Mutating a minibinder against a bacterial peroxiredoxin

The target, a thioredoxin-dependent peroxiredoxin from Flavobacteriales: MDILAKSIAQFNEVLASQIPAETLQAFQKSAQDLEEKQTGSKSLKIGERFPDFQLSNFDGQMHSLKDLLKNKLVIAFLRGSWCPYCNMEIQALQNELHQFKAKDVNLIVITPQPSNINSEWQQQQNAEFEILSDKGNLLAKKLGIDIELQEFVIPHYKAMGIDLLQINQTQQYSLPIPAVYVLDSHATITYKFMNPDYMKRVNIEELLNQL

The starting binder, 75 residues long: RIKIRPFILRFPDHDVSPSVLQALLNQLYFFPRPGGDEKDTEKYFNFFVRFLMDLFIKNGGSPDDFEEFLKELRQ

Structure prediction before any mutation:
Amino acid sequence: MDILAKSIAQFNEVLASQIPAETLQAFQKSAQDLEEKQTGSKSLKIGERFPDFQLSNFDGQMHSLKDLLKNKLVIAFLRGSWCPYCNMEIQALQNELHQFKAKDVNLIVITPQPSNINSEWQQQQNAEFEILSDKGNLLAKKLGIDIELQEFVIPHYKAMGIDLLQINQTQQYSLPIPAVYVLDSHATITYKFMNPDYMKRVNIEELLNQL
Amino acid sequence: RIKIRPFILRFPDHDVSPSVLQALLNQLYFFPRPGGDEKDTEKYFNFFVRFLMDLFIKNGGSPDDFEEFLKELRQ
Repeated sequence: MDILAKSIAQFNEVLASQIPAETLQAFQKSAQDLEEKQTGSKSLKIGERFPDFQLSNFDGQMHSLKDLLKNKLVIAFLRGSWCPYCNMEIQALQNELHQFKAKDVNLIVITPQPSNINSEWQQQQNAEFEILSDKGNLLAKKLGIDIELQEFVIPHYKAMGIDLLQINQTQQYSLPIPAVYVLDSHATITYKFMNPDYMKRVNIEELLNQL
Repeated sequence: RIKIRPFILRFPDHDVSPSVLQALLNQLYFFPRPGGDEKDTEKYFNFFVRFLMDLFIKNGGSPDDFEEFLKELRQ
């Protein structure tokens, strides 16, 4: 089993033992509903060109797709610093960052969080890659990897201290589906992982074989 | 703001991987300021604090050391 998948399985055991059963069931139902609807199945595909973008970090520095491309570019869409699965994924990516650098492959993370929150998260994780702010989840929507949280799960997020409207400074409960894209030097998608079940994440060894 | 990695080093030996422990500590660190219902925040905080304290004590930590750790985390 992949190291990230092993960490997630252990975390899920902890979660099941510690939170109210009704909250756990709501989280599971939320993910199951999105899977059953095949959410994101019409999103941007392998062989298509990734859309241009300009996104900022905390210092107001703009990062464009063109400037981020090297031999290849890896883009991970994550939900935010509040998400334990995203935290485990960032750590797994950081642990393997030397392999990206060895092949002249750039890595970035994109979240809908404000850039100051992303910067604090980058510092907390000792991440040596940029975490950029997709305000309003607009790039994720353009790619077709967005969701709106179901009304039934929102109270459970709030009960756990997760107020997405406040965190993302928005009027919508919009989040990206966790996804990983690999782009060649022409911004063509050569590899894609995307799963509407936010508890499932990219296989790190599989990703490294795509660099 | 206090980095979570130094807190991980203060936990005794445990069965939970460093990655999972860091994810749990991030739940406490990044949820400090709900704009709304204080009761909901308190309930959430208590769930994860209770688990982390039980884990710390189970692995040989003292309750006094955990309370000091928690005060530092909340700074």

The site on the target included an N-terminal helix bearing Ser7, Phe11 and Gln18, a loop and helix from Ser81 to Asn95, a helix bearing Glu120 and Gln124, and the segment around Met160. The binder faced it mainly with its second and third helices. All structures and binding effects described here were computed, and none was measured.

Each design was made from the best one so far, called the parent sequence. Mutated residues always belong to the binder, and the partners they touch belong to the target.

1. F30L shortened Phe30 in helix 2, which lay against target Ser81, Glu120, Trp121 and Gln124. The predicted interface was far worse than that of the parent sequence. The binder could no longer be placed reliably, suggesting that it depended on the broad aromatic ring to cover this patch.

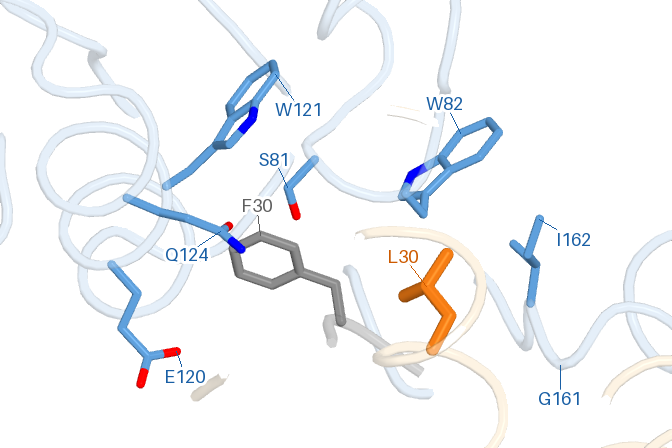
F30L near target Ser81, Glu120, Trp121 and Gln124, with the old side chain gray, the new one orange and target residues blue. Each close-up shows one of several predicted models, with close polar atoms joined by dashes; the description keeps to bonds found in a majority of the models.

2. P34Y replaced Pro34, which only grazed target Gln166 from the end of helix 2. The mutation raised predicted affinity and was carried forward. Tyr34 lay against target Ser81, Trp82, Ile162 and Ile167, hydrogen-bonded to the Ser81 backbone, and paired its own backbone with that of Asp163. Binder Arg33 gained a salt bridge to target Glu120, and binder Gly36 a backbone bond to Gly161. Tyrosine probably both filled unused space and supplied the backbone NH that proline lacks.

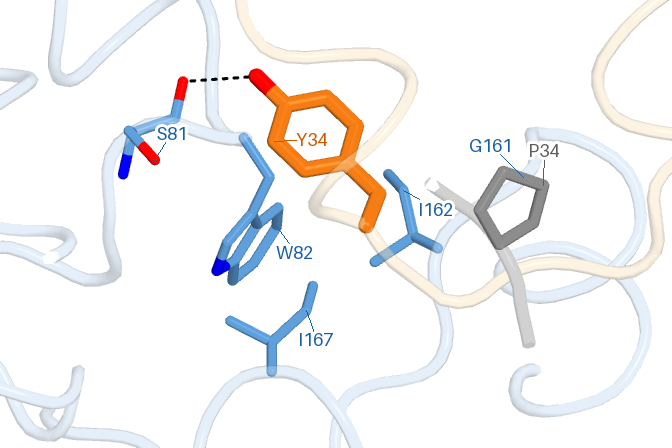
P34Y near target Ser81, Trp82, Ile162 and Ile167, with the old binder laid onto the new pose.

3. Y34E replaced that tyrosine, while D40N and F47I changed helix 3 residues that touched target Ala159 and, faintly, Gln18. Together they seemed to hurt predicted binding severely. No dependable binding arrangement emerged. Exchanging the ring for a charge beside nonpolar target residues was a plausible cause, although the three effects could not be separated.

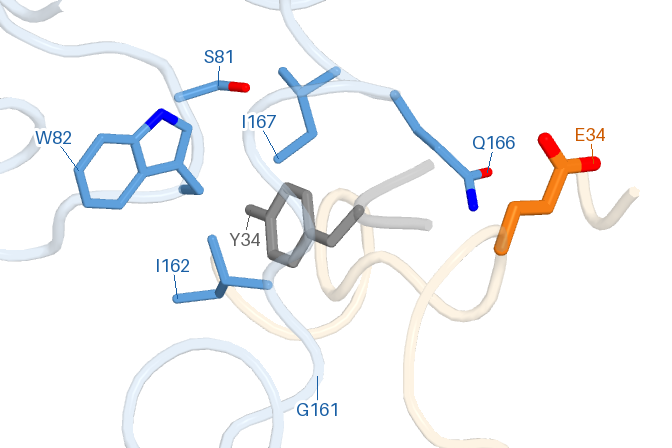
Y34E laid onto the earlier design's pose, near target Ser81, Trp82, Ile162 and Ile167.

4. S19I, Y44H and F51M came together. Ser19 had skimmed target Ser7, Met88 and Gln91; Tyr44 had rested on target Ile19, Pro20, Ala159 and Met160; and Phe51 had met Val14 and Gln18. For predicted binding the set was beneficial, and it entered the parent sequence. Binder Ile19 settled against serine's three neighbours and Ala92, His44 hydrogen-bonded to the Met160 backbone, and Met51 additionally reached Phe11 and Leu15. Fuller nonpolar packing probably helped, but no single mutation could be credited.

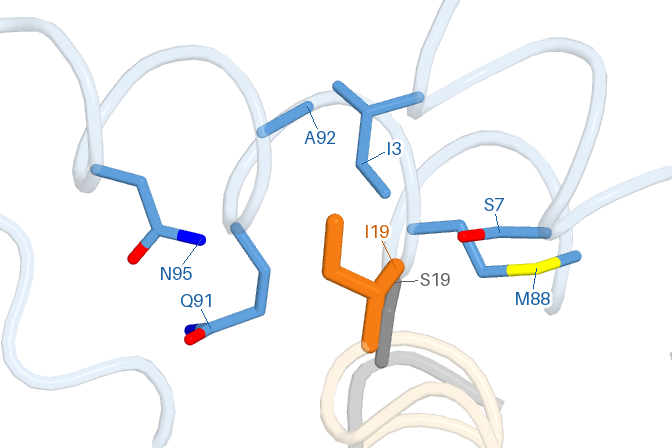
S19I among target Ser7, Met88, Gln91 and Ala92.

5. F31H altered Phe31 in helix 2, which touched target Met160 and Gly161. Given this mutation, the binder was expected to bind about as before, and the parent sequence stayed. His31 found no lasting partner, while binder Phe30 gained contact with target Trp121. The Phe31 contacts apparently contributed little or were easily offset.

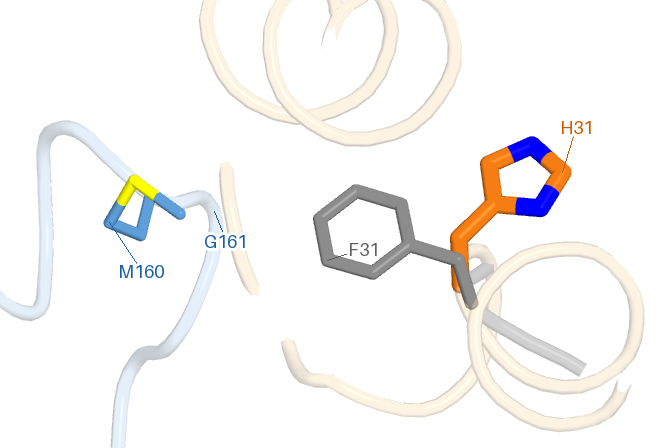
F31H beside target Met160 and Gly161.

6. A23S, N26K and F47L were combined. Ala23 had sat loosely near target Pro84, Asn87 and Met88; Asn26 had hydrogen-bonded to Asn87 and Gln124; and Phe47 had covered target Leu15, Gln18, Ile19 and Met160. The modelled interface was much poorer than that of the parent sequence. Ser23 remained loose, Lys26 left Asn87 for Gln124 and Gln125, and Leu47 missed Leu15. Either lost contact could have contributed.

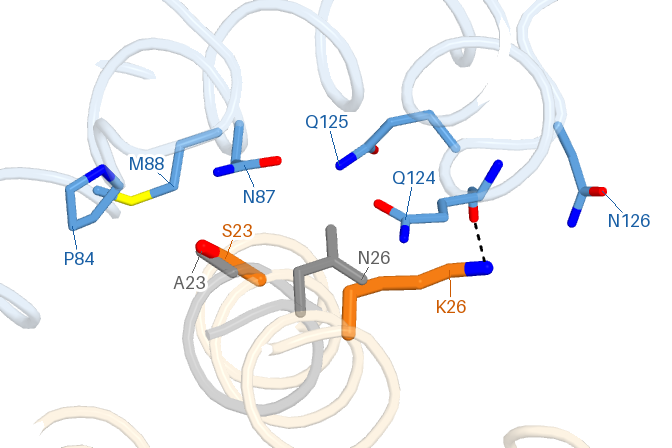
N26K and A23S near target Pro84, Asn87, Met88, Gln124 and Gln125.

7. Q22I, F30L and R33Q changed helix 2, where Gln22 met target Gln91, Phe30 met Gln124 and Arg33 paired with Glu120. These mutations lowered predicted affinity. Ile22 still touched Gln91 and Leu30 reached Trp121 and Gln124, but neutral Gln33 could not keep the salt bridge, a possible source of the loss. Leucine at position 30 did not abolish the pose this time, perhaps because the interface now had more support elsewhere.

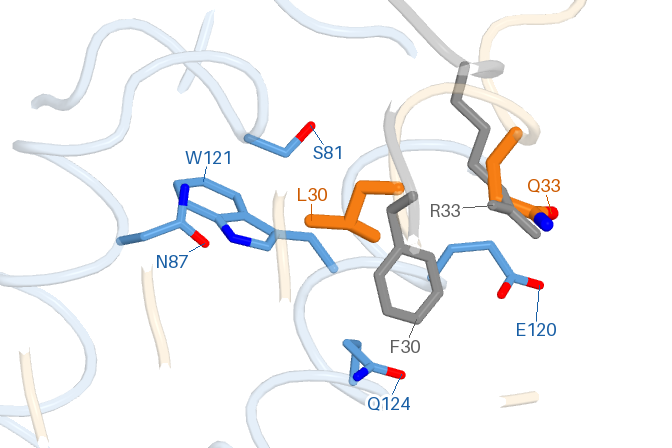
F30L and R33Q near target Glu120, Trp121 and Gln124.

8. Q27F, H44R and D54N replaced Gln27, bonded to the target Trp82 backbone; His44, bonded to the Met160 backbone; and Asp54, which brushed target Ser17 and Gln18. The combination appeared to hurt computed binding greatly. Phe27 and Arg44 still touched Trp82 and Met160, but both hydrogen bonds vanished, and Asn54 remained peripheral. Covering backbone polar groups without pairing them may have been costly.

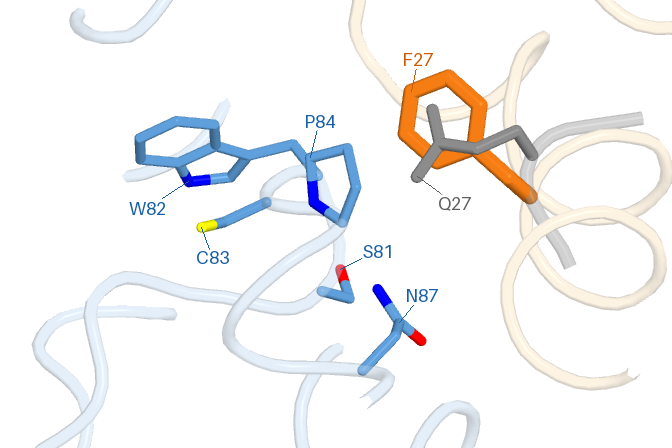
Q27F beside target Trp82, Pro84 and Asn87.

9. S17D, I19R and N26R introduced three charges. Binder Ser17 had bonded to target Ser7 and Gln10, binder Ile19 had nestled by Met88 and Ala92, and Asn26 had bridged Asn87 and Gln124. For predicted binding, the set was strongly detrimental. Asp17 preserved the serine's contacts, but Arg19 lost Met88 despite gaining a bond to Ser7, and Arg26 lost Asn87. The long, charged arginines seemed the likelier cause.

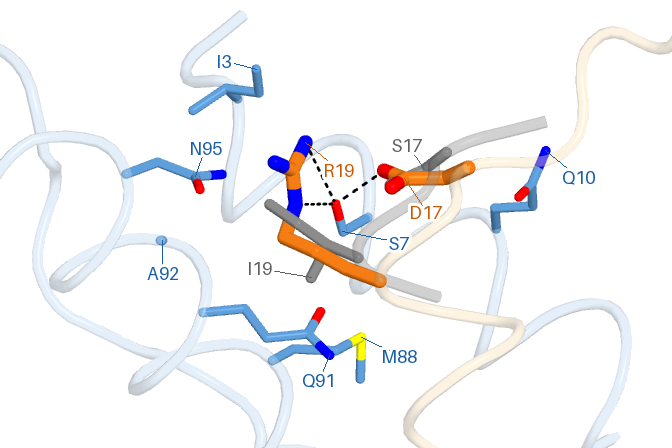
I19R and S17D near target Ser7, Gln10, Met88 and Gln91.

10. V20Y, F30S and H44F replaced Val20, which touched target Ser7 and Phe11; Phe30, which lay on Gln124; and His44, bonded to the Met160 backbone. With these mutations, the binder was expected to bind far more weakly. Tyr20 added Gln10 and Met88, and Ser30 bonded to Gln124, but Phe44 lacked histidine's hydrogen bond and binder Asn26 lost both of its own. These losses and the missing Phe30 ring probably outweighed the gains.

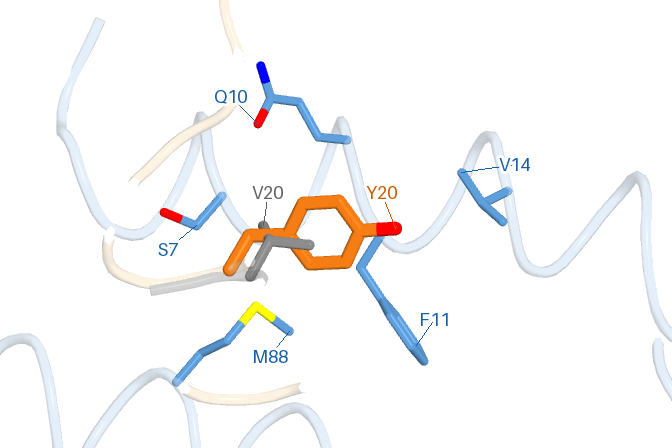
V20Y among target Ser7, Gln10, Phe11 and Met88.

11. V20W, Q27H and D40E changed Val20 beside target Phe11, Gln27 beside Trp82 and Pro84, and Asp40, which skirted Lys158 through Gly161. The predicted interface fell far below that of the parent sequence. With no reliable placement, there were no contacts to explain why. Tryptophan may have been too bulky for position 20, as tyrosine may also have been.

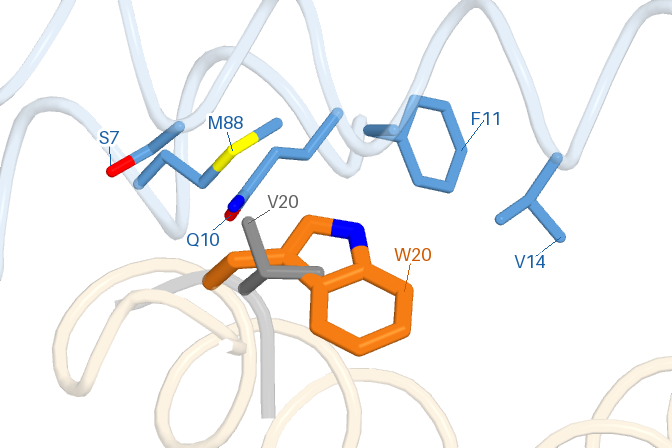
V20W near target Ser7, Phe11, Val14 and Met88.

12. L24Q, Q27W and L55I replaced Leu24 on target Phe11, Gln27 at Trp82 and Pro84, and Leu55 on Gln10 and Val14. They left predicted affinity essentially unchanged and were not kept. Gln24 retained Phe11 and Ile55 retained Val14. Trp27 reached Phe11 and, unlike phenylalanine, preserved the bond to the Trp82 backbone, presumably through its ring NH. Its added packing may have balanced the loss of binder backbone bonds to target Gln10.

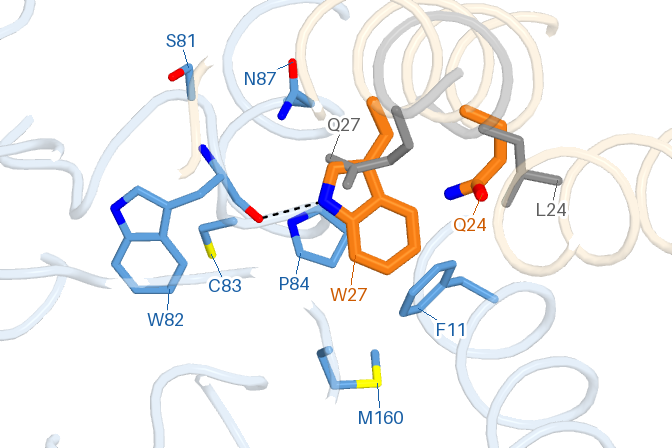
Q27W and L24Q near target Phe11, Trp82 and Pro84.

13. N26K, Y34F and G35M altered Asn26, between target Asn87 and Gln124; Tyr34, against Ser81 and Trp82; and the loop residue Gly35, loosely near Gln166 and Ile167. They seemed to hurt predicted binding. Lys26 touched only Gln125, Phe34 shifted to Glu120, and Met35 engaged Gln166 and Ile167 while binder Gly36 lost its bond to Gly161. Removing the hydroxyl or the flexible glycine may have unseated this end of helix 2.

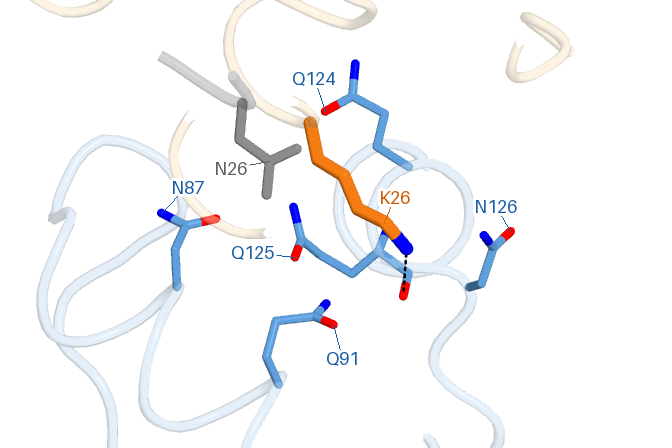
N26K near target Asn87, Gln124 and Gln125.

14. F47N, R50K and K58F changed helix 3. Phe47 had covered target Leu15, Gln18, Ile19 and Met160, Arg50 had bonded to Gln18, and Lys58 had no stable partner. For modelled binding, the mutations were highly detrimental. Asn47 scarcely reached Gln18, Lys50 touched it without a hydrogen bond, and Phe58 remained unengaged. Uncovering the largely nonpolar patch beneath Phe47 was the most plausible explanation.

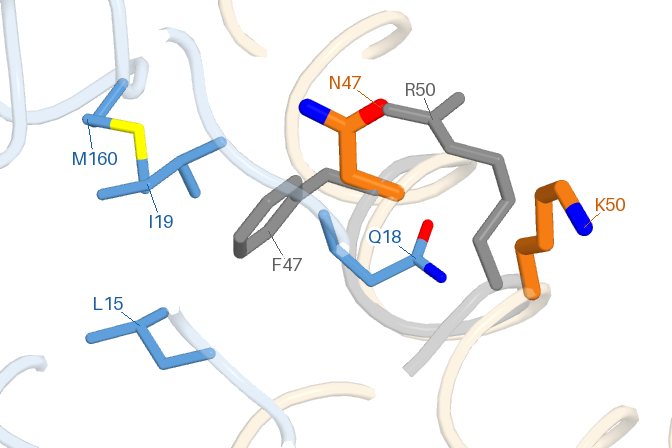
F47N and R50K near target Leu15, Gln18, Ile19 and Met160.

15. V20L, N26M and Y29L replaced Val20 on target Ser7 and Phe11, Asn26 between Asn87 and Gln124, and Tyr29, by then without a steady partner. Given these mutations, the binder was predicted to bind better, and it became the parent sequence. Leu20 touched Gln10, Phe11 and Met88, Met26 spanned Asn87, Gln124 and Gln125, and Leu29 grazed Gln124. Binder Asp15 gained a salt bridge to target Lys6. Unlike lysine or arginine, methionine kept Asn87, so packing may have substituted for asparagine's hydrogen bonds, though its effect was not isolated.

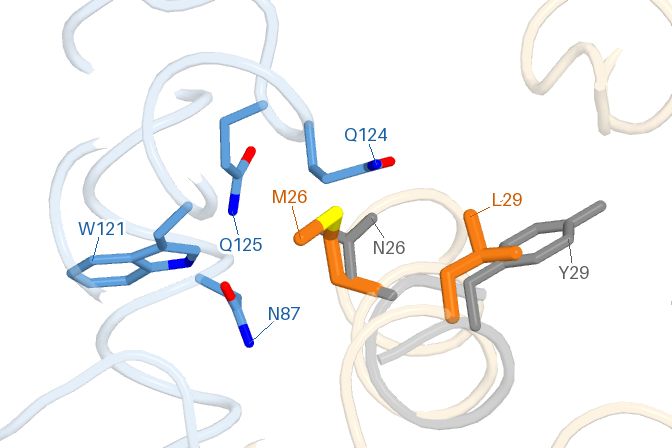
N26M and Y29L near target Asn87, Trp121, Gln124 and Gln125.

16. G35Y added a ring at Gly35, which lightly touched target Gly161, Asp163, Gln166 and Ile167. The computed interface was worse than that of the parent sequence. Tyr35 bonded to Ser81 and the Trp82 backbone and lay against Trp82 and Ile167. However, binder Arg33 lost target Ile117 and its Glu120 salt bridge, and binder Met26 lost Asn87. Accommodating a large side chain here apparently disturbed more valuable contacts.

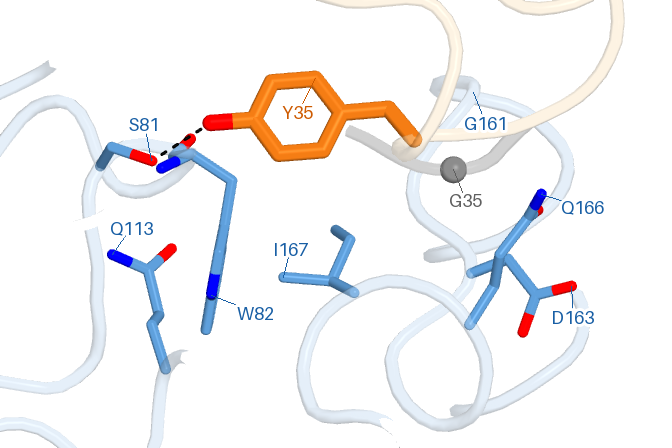
G35Y near target Ser81, Trp82, Asp163 and Ile167.

17. D54S shortened Asp54 in helix 3, which now hydrogen-bonded to target Gln18. The mutation kept predicted affinity about level and was not adopted. Ser54 only brushed target Ser17 and Gln18, while binder Lys58 gained a salt bridge to target Glu13. The lost bond was probably either minor or compensated.

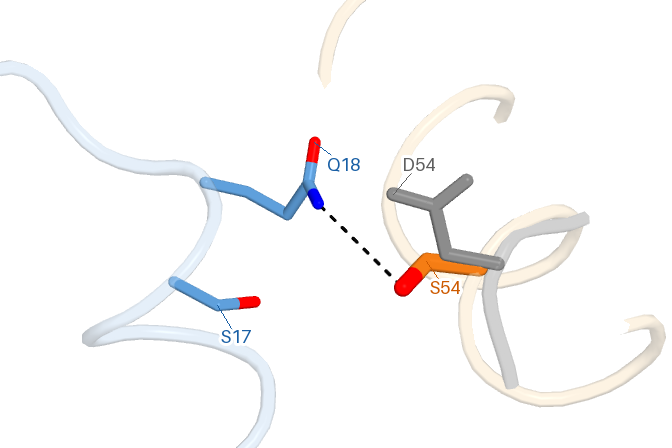
D54S beside target Ser17 and Gln18.

18. D15E, L20V and A23S changed Asp15, paired with target Lys6; Leu20, on Gln10, Phe11 and Met88; and Ala23, on Asn87 and Met88. They seemed to matter little for predicted binding, and the parent sequence stood. Glu15 lost the salt bridge, Val20 returned to Ser7 and Phe11, and Ser23 bonded to the Pro84 backbone. Small gains and losses may have cancelled.

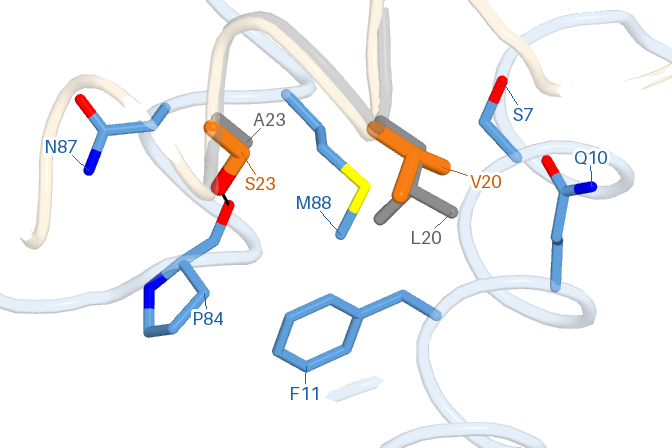
L20V and A23S near target Phe11, Pro84, Asn87 and Met88.

The best overall was design 15, which carried S19I, V20L, N26M, Y29L, P34Y, Y44H and F51M. Its interface was modelled with confidence, and it was predicted to bind far better than the starting binder.

Its sequence: RIKIRPFILRFPDHDVSPILLQALLMQLLFFPRYGGDEKDTEKHFNFFVRMLMDLFIKNGGSPDDFEEFLKELRQ

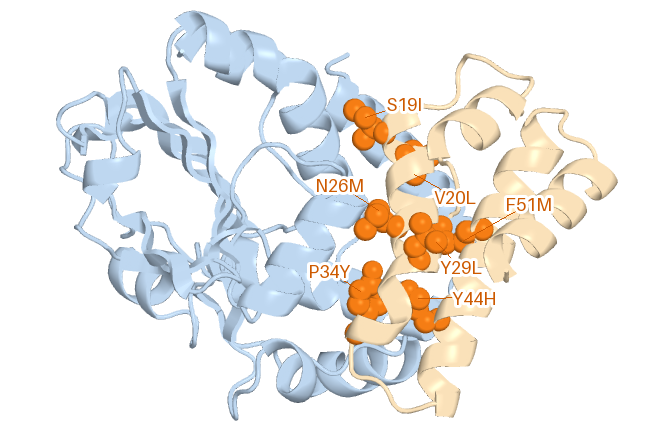
The final complex, with the target pale blue, the binder pale orange and side chains that differ from the start shown as orange spheres.

Against this target, the predictions favored nonpolar packing combined with hydrogen bonds to the target's backbone. Single mutations gave the clearest support to two binder aromatics: Tyr34 beside target Ser81 and Trp82, and Phe30 against target Trp121 and Gln124. Combined mutations pointed, less certainly, to medium-sized nonpolar residues at binder positions 19, 20 and 51 around target Met88 and Phe11, an uncharged residue at 26 reaching Asn87, and phenylalanine at 47 over Leu15 and Met160. They also favored hydrogen-bonding side chains at 27 and 44 for the Trp82 and Met160 backbones, and arginine at 33 opposite Glu120. Binder positions 31 and 54 tolerated the single changes tried.

The predictions argued against bulk at binder Gly35 and, within combinations, against large aromatics at 20, positive charges at 19 or 26, and smaller residues at 47. They favored adding contacts that left these main interactions in place.